# Shaping a minibinder against the loops of a phage protein

A lone leucine stands out among the mostly polar loop residues of this site, on a structural protein from an unclassified Caudoviricetes phage.

Target sequence: MALSYTTAIRNDMLALVATAVDVGPAASRLRIYGGVRPTIDGAPTTLLAELNMSDPSFDAPANGQMSANAISPETATPNSGTATWFRIVDGNGNTVVDGDVGLPGSGAELELGDVNILQNQEVRISSMTITEGNP

Starting binder, 91 residues: SEEEELEARMRAALQELIDKFPDKLPASIRDLDVEGMPLNEALVALNDWLEAGRPKPGEPEVSEEELEELRRRREAIIELNRQYNEVLRAQ

The structures and binding outcomes here are all predictions, with no affinity measurements behind them.

At the start, Asn40, Leu43 and Val44 of the binder's third helix surround that leucine, target Leu118. Every substitution is in the binder, and each design is built on and compared with the running best, initially the starting binder.

## D48E, E66V, R82Q

Problem: Asp48 hydrogen-bonds to target Thr82, Arg82 rests against target Asn120, and Glu66 has no stable target contact. What does replacing all three do?

Solution: It brings a large predicted loss, with no reliable binding mode. No single substitution can be blamed.

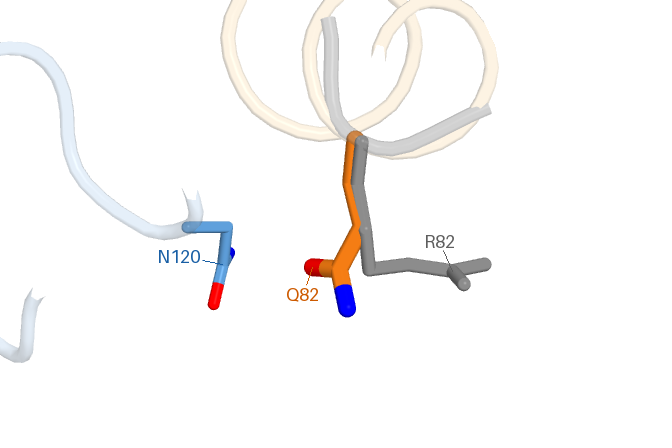
R82Q overlaid on the earlier pose near target Asn120, with the old side chain gray, the new orange and the target blue. The close-ups each come from a single predicted structure, whose polar contacts are dashed; a bond that most other predictions lack is treated as absent in the text.

## P22G, I78M

Problem: Loop residue Pro22 has no steady target partner, while Ile78 in helix 4 grazes target Ser80 and Gln119. How do more flexible residues fare?

Solution: They are predicted to be strongly deleterious. The binder's placement becomes uncertain, leaving no contacts to explain why.

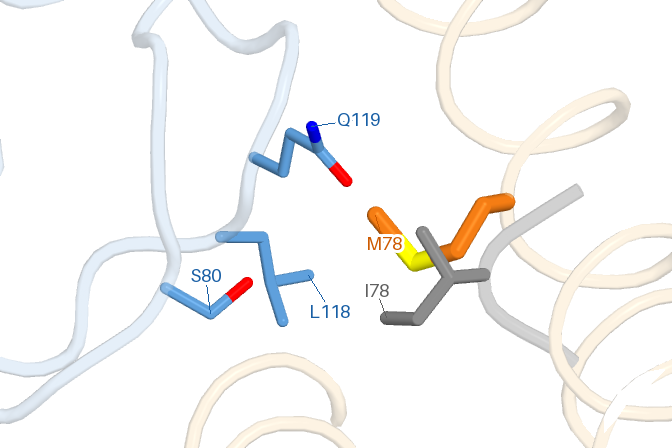
I78M beside target Ser80, Leu118 and Gln119.

## D48E, I78M

Problem: Asp48 bonds to target Thr82, and Ile78 skims target Ser80 and Gln119. What if both side chains lengthen?

Solution: The design comes out far behind in the prediction. Although charge and hydrophobic character are preserved, no dependable complex emerges.

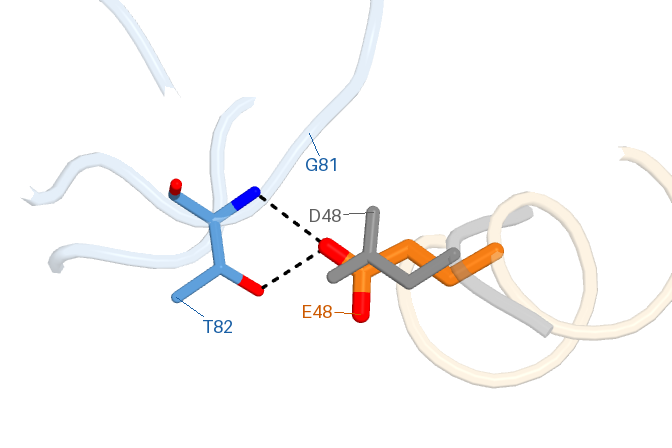
D48E beside target Gly81 and Thr82.

## N47F, R82Q

Problem: Asn47 in helix 3 hydrogen-bonds to the backbone of target Ser80, and Arg82 meets target Asn120. What follows from phenylalanine and glutamine here?

Solution: The pair is predicted to impair binding greatly, and docking is unresolved. Phenylalanine cannot make that side-chain bond, but its share of the loss is unknown.

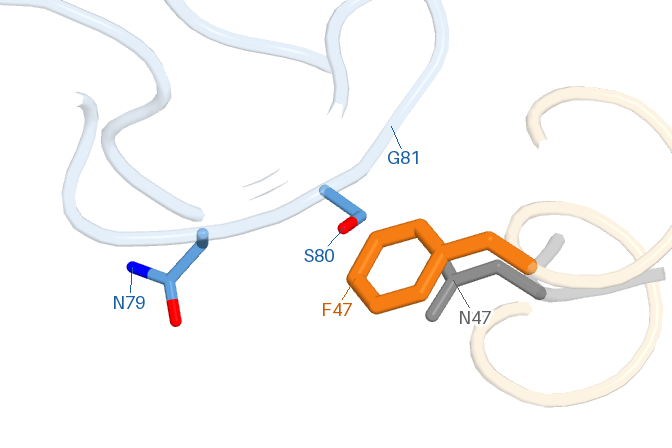
N47F overlaid on the earlier pose near target Asn79, Ser80 and Gly81.

## N47F, D48E, I78M

Problem: Asn47 and Asp48 bond to target Ser80 and Thr82 respectively, with Ile78 at the interface's edge. How do their substitutions combine?

Solution: They are computed to be highly unfavorable. Without a trustworthy pose, the cause stays open.

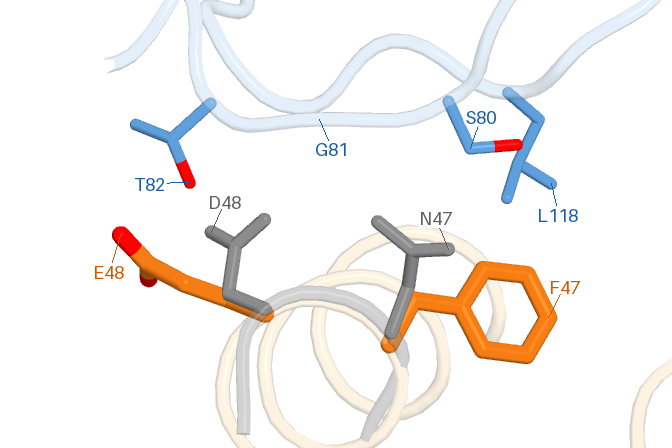
N47F and D48E overlaid on the earlier pose near target Ser80, Gly81, Thr82 and Leu118.

## D48E, R74Y, I78M

Problem: Asp48 bonds to target Thr82, Ile78 brushes target Ser80 and Gln119, and Arg74 in helix 4 lacks a steady target contact. What happens when all three change?

Solution: The result is a large predicted gain, and this design becomes the running best. Glu48 hydrogen-bonds to both the side chain and backbone of target Thr82, Met78 lies against target Leu118, and Tyr74 grazes target Ser80.

Elsewhere, binder Asn40 trades its bond to target Asp114 for one to Gln121, binder Asn81 bonds to the backbone of target Gln119, and binder Asn85 meets target Asn120. Binder Val44 loses contact with target Thr82, and binder Asn47 loses its bond to target Ser80.

D48E with I78M fares badly without R74Y, so R74Y makes the difference in this background. Its contact is so light that it may act indirectly, by changing how the helices sit.

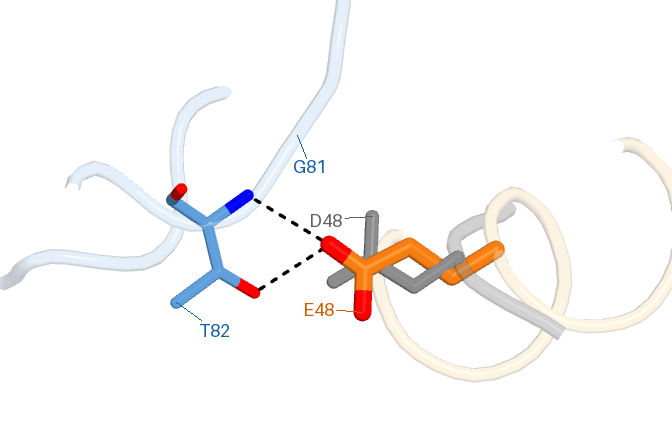
D48E with target Gly81 and Thr82.

## V44T, E48Q, N81Y

Problem: Val44 nestles against target Gly81, Asn116, Ile117 and Leu118. Binder Glu48 and Asn81 bond to target Thr82 and Gln119 respectively. What do two similarly shaped replacements and a tyrosine do?

Solution: They produce a large predicted loss and no settled pose. One possible cost is burying threonine's hydroxyl where valine offers only hydrocarbon.

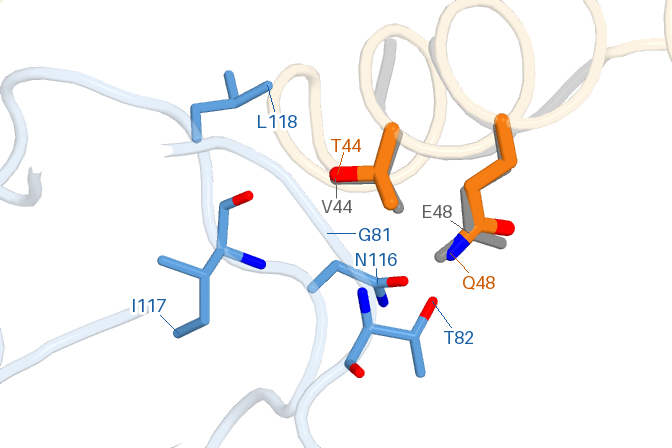
V44T and E48Q overlaid on the earlier pose near target Thr82, Asn116 and Leu118.

## E41N, V44R, R82L

Problem: Glu41 leans on target Asn116, Val44 sits between the target loops, and Arg82 now only skims target Asn120. What does redistributing charge do?

Solution: It is predicted to be strongly deleterious, leaving the placement uncertain. Arginine may be too long and polar for valine's space.

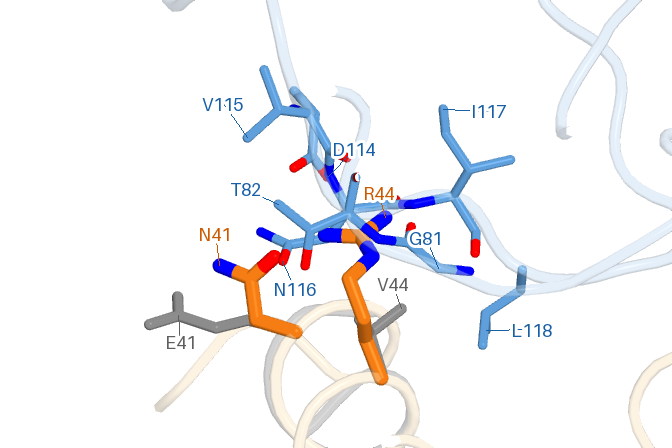
V44R and E41N overlaid on the earlier pose near target Asn116, Ile117 and Leu118.

## L43Y, V44A, N81L

Problem: Leu43 and Val44 both touch target Leu118, and Asn81 bonds to the backbone of target Gln119. How does reshaping this patch turn out?

Solution: The design falls far behind in the prediction, without reliable docking. Tyrosine may crowd the patch, alanine may leave a gap, and leucine's side chain cannot hydrogen-bond.

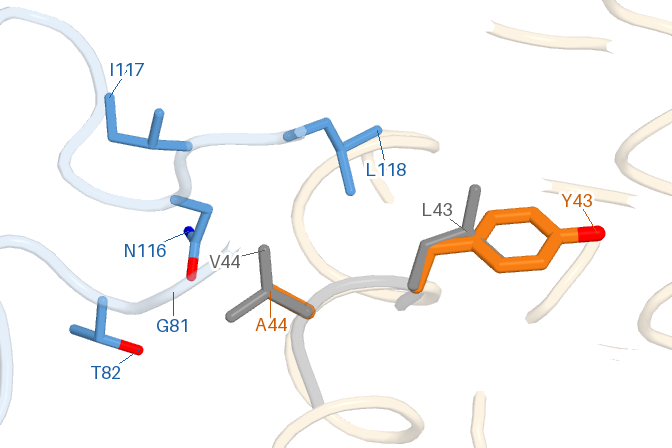
V44A and L43Y overlaid on the earlier pose near target Gly81, Asn116 and Leu118.

## N40G, R82K, R89Q

Problem: Asn40 bonds to target Gln121 and the Asn116 backbone. In helix 4, Arg89 bonds to the backbones of target Thr75 and Asn120, and Arg82 grazes the latter residue. What do shorter replacements bring?

Solution: They are computed to be very unfavorable, and no clear pose remains. Lost hydrogen bonds are a plausible cause.

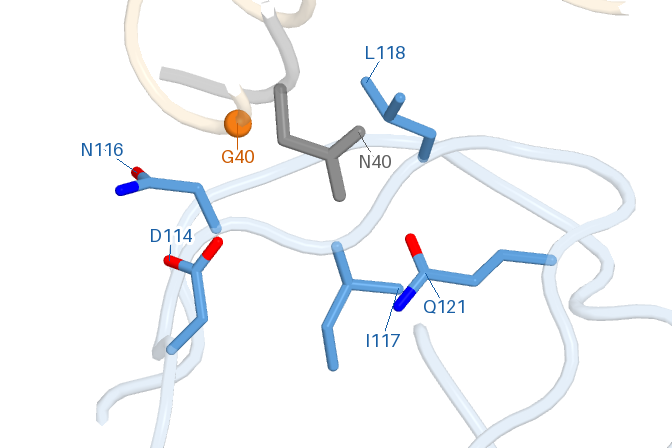
N40G beside target Asn116, Leu118 and Gln121.

## N40G, E48R

Problem: Asn40 bridges target Asn116 and Gln121, while Glu48 holds target Thr82. What if one loses its side chain and the other reverses charge?

Solution: This is predicted to impair binding severely, with docking unresolved. Neither new side chain can accept a hydrogen bond, which probably loosens helix 3 from the target.

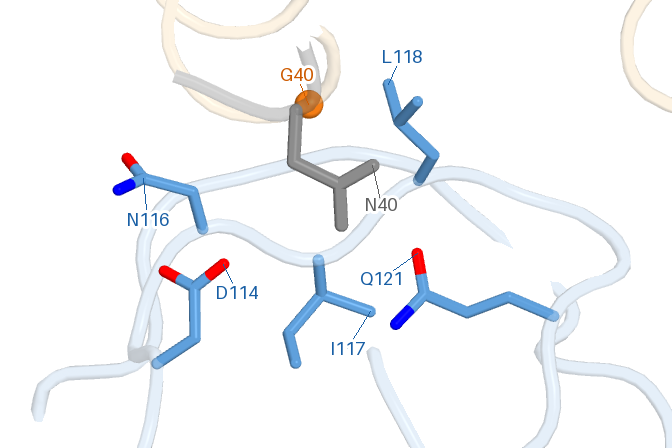
N40G overlaid on the earlier pose near target Asn116, Leu118 and Gln121.

## N47G, L70Y

Problem: Asn47 now just brushes target Ser80, and Leu70 in helix 4 has no steady target partner. How do these peripheral substitutions fare?

Solution: The predicted loss is large. Neither new residue holds a target contact, and binder Asn40 switches from target Gln121 back to Asp114. Glycine may destabilize helix 3, though the contacts alone explain little.

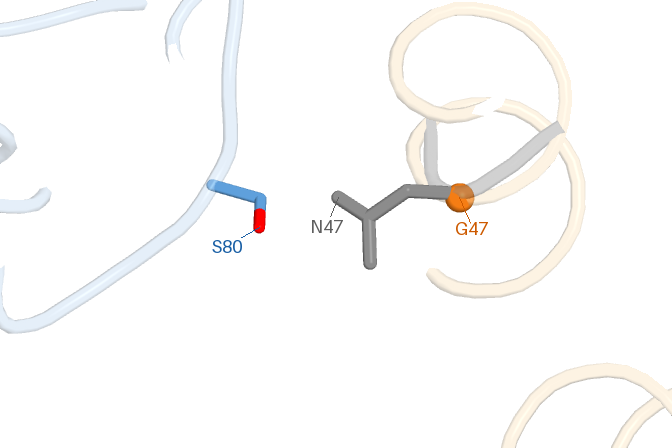
N47G beside target Ser80.

## A13F, V44T, M78R

Problem: Val44 and Met78 flank target Leu118, while Ala13 in helix 1 makes no lasting target contact. What comes of two polar replacements and a phenylalanine?

Solution: They are predicted to be highly deleterious, giving no dependable complex. Threonine and arginine probably make a poorer cover for the nonpolar leucine.

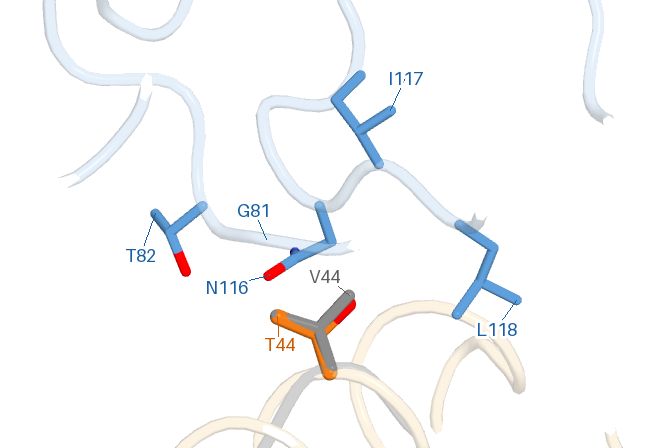
V44T overlaid on the earlier pose near target Gly81, Asn116 and Leu118.

## N40E, Y74F

Problem: Asn40 bonds to target Asn116 and Gln121, and Tyr74 lightly touches target Ser80. What follows from adding a charge and removing a hydroxyl?

Solution: The design comes out far behind in the prediction, its pose uncertain. Glutamate lacks asparagine's donor group and may repel target Asp114, but Y74F could also contribute.

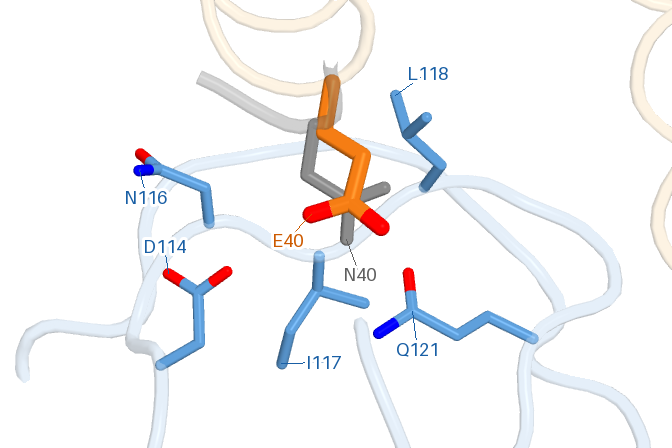
N40E beside target Asp114, Asn116 and Gln121.

## E48N, R89Y

Problem: Glu48 bonds to the side chain and backbone of target Thr82, and Arg89 to the backbones of target Thr75 and Asn120. How do uncharged replacements compare?

Solution: They are computed to be strongly unfavorable. Asn48 keeps only the side-chain bond, Tyr89 instead rests on target Glu122, and binder Asn40 loses its bond to target Gln121. The new packing apparently cannot replace bonds to the loop backbones.

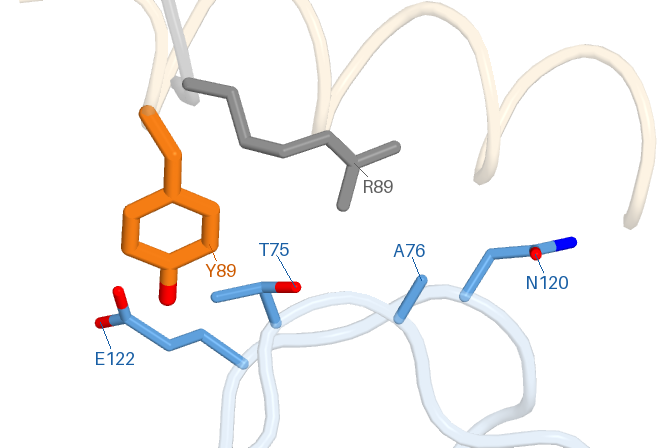
R89Y beside target Thr75, Ala76, Asn120 and Glu122.

## N47F, E66V

Problem: Asn47 skims target Ser80, and Glu66 in helix 4 has no stable target contact. What if both become hydrophobic?

Solution: The pair is predicted to be beneficial and joins the running best. Phe47 lies against target Ser80, while Val66 still has no steady partner.

The ring is the likelier contributor, though no design isolates it. Earlier designs with N47F give up a hydrogen bond at this position. Here that bond is already gone, so the ring may add packing at little cost.

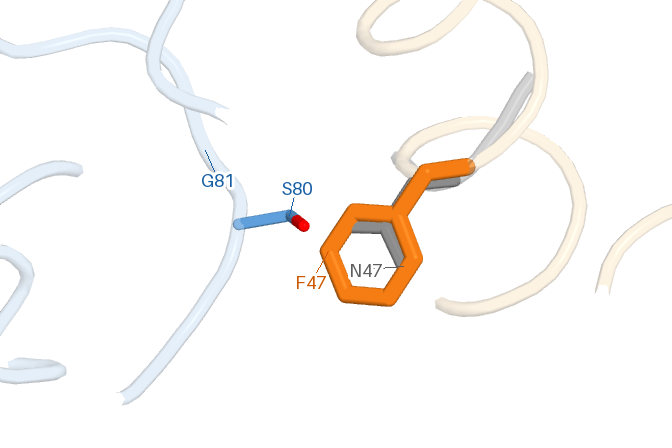
N47F beside target Ser80 and Gly81.

## E48A, I77R

Problem: Glu48 still bonds to target Thr82, and Ile77 in helix 4 lacks a steady target contact. What do alanine and arginine do?

Solution: They bring a large predicted loss and no reliable placement. Alanine removes the bonding group, and arginine might disturb the binder's own packing.

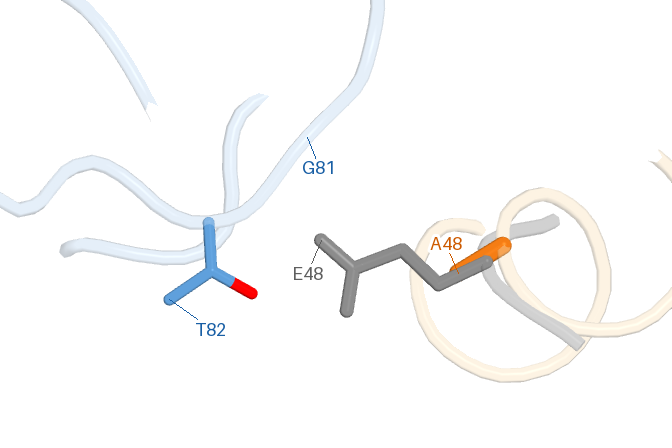
E48A overlaid on the earlier pose near target Gly81 and Thr82.

## V44N, Y74L, R82Y

Problem: Val44 contacts target Gly81, Asn116 and Leu118. Binder Tyr74 grazes target Ser80 and Leu118, and binder Arg82 skims target Asn120. How does replacing them turn out?

Solution: It is predicted to impair binding greatly, leaving no clear pose. Every design replacing Val44 fares badly, suggesting a snug nonpolar fit, although each also carries other substitutions.

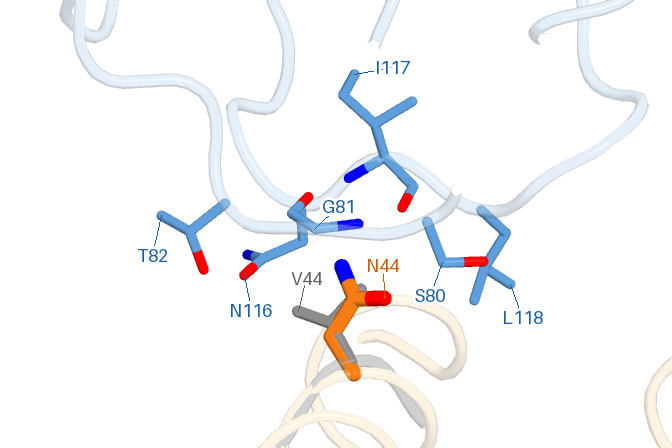
V44N overlaid on the earlier pose near target Gly81, Asn116 and Leu118.

## The resulting binder

The overall best carries N47F, D48E, E66V, R74Y and I78M, and comes out far ahead of the start in the prediction.

Final sequence: SEEEELEARMRAALQELIDKFPDKLPASIRDLDVEGMPLNEALVALFEWLEAGRPKPGEPEVSEEVLEELRRRYEAIMELNRQYNEVLRAQ

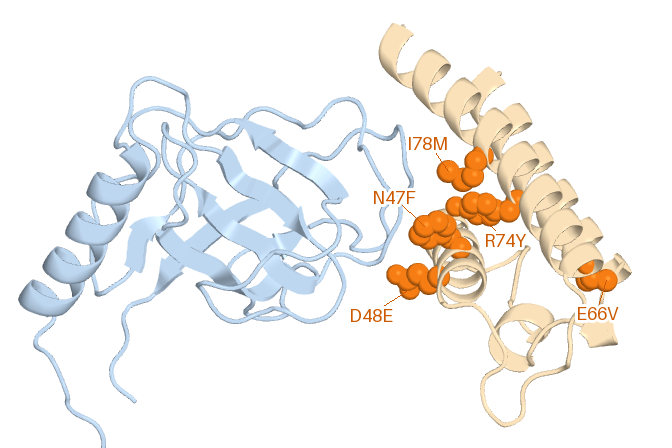
The whole final complex, with the target pale blue, the binder pale orange and side chains that differ from the start as orange spheres.

## What does this target want?

The predictions favor nonpolar cover for target Leu118, supplied by binder Leu43, Val44 and Met78. They also favor aromatic residues near target Ser80, namely binder Tyr74 and probably Phe47, though each gain appears only in a particular combination.

Around this patch, they favor side chains that hydrogen-bond to the target's loop backbones: binder Asn40 to target Asn116, Glu48 to target Thr82, Asn81 to target Gln119, and Arg89 to target Thr75 and Asn120.

They argue against resizing Val44, adding polarity to the leucine's cover, putting glycine in helix 3, and shortening or changing the charge of the backbone-bonding residues. These warnings are inferred from grouped substitutions, so each choice is best judged together with its neighbors.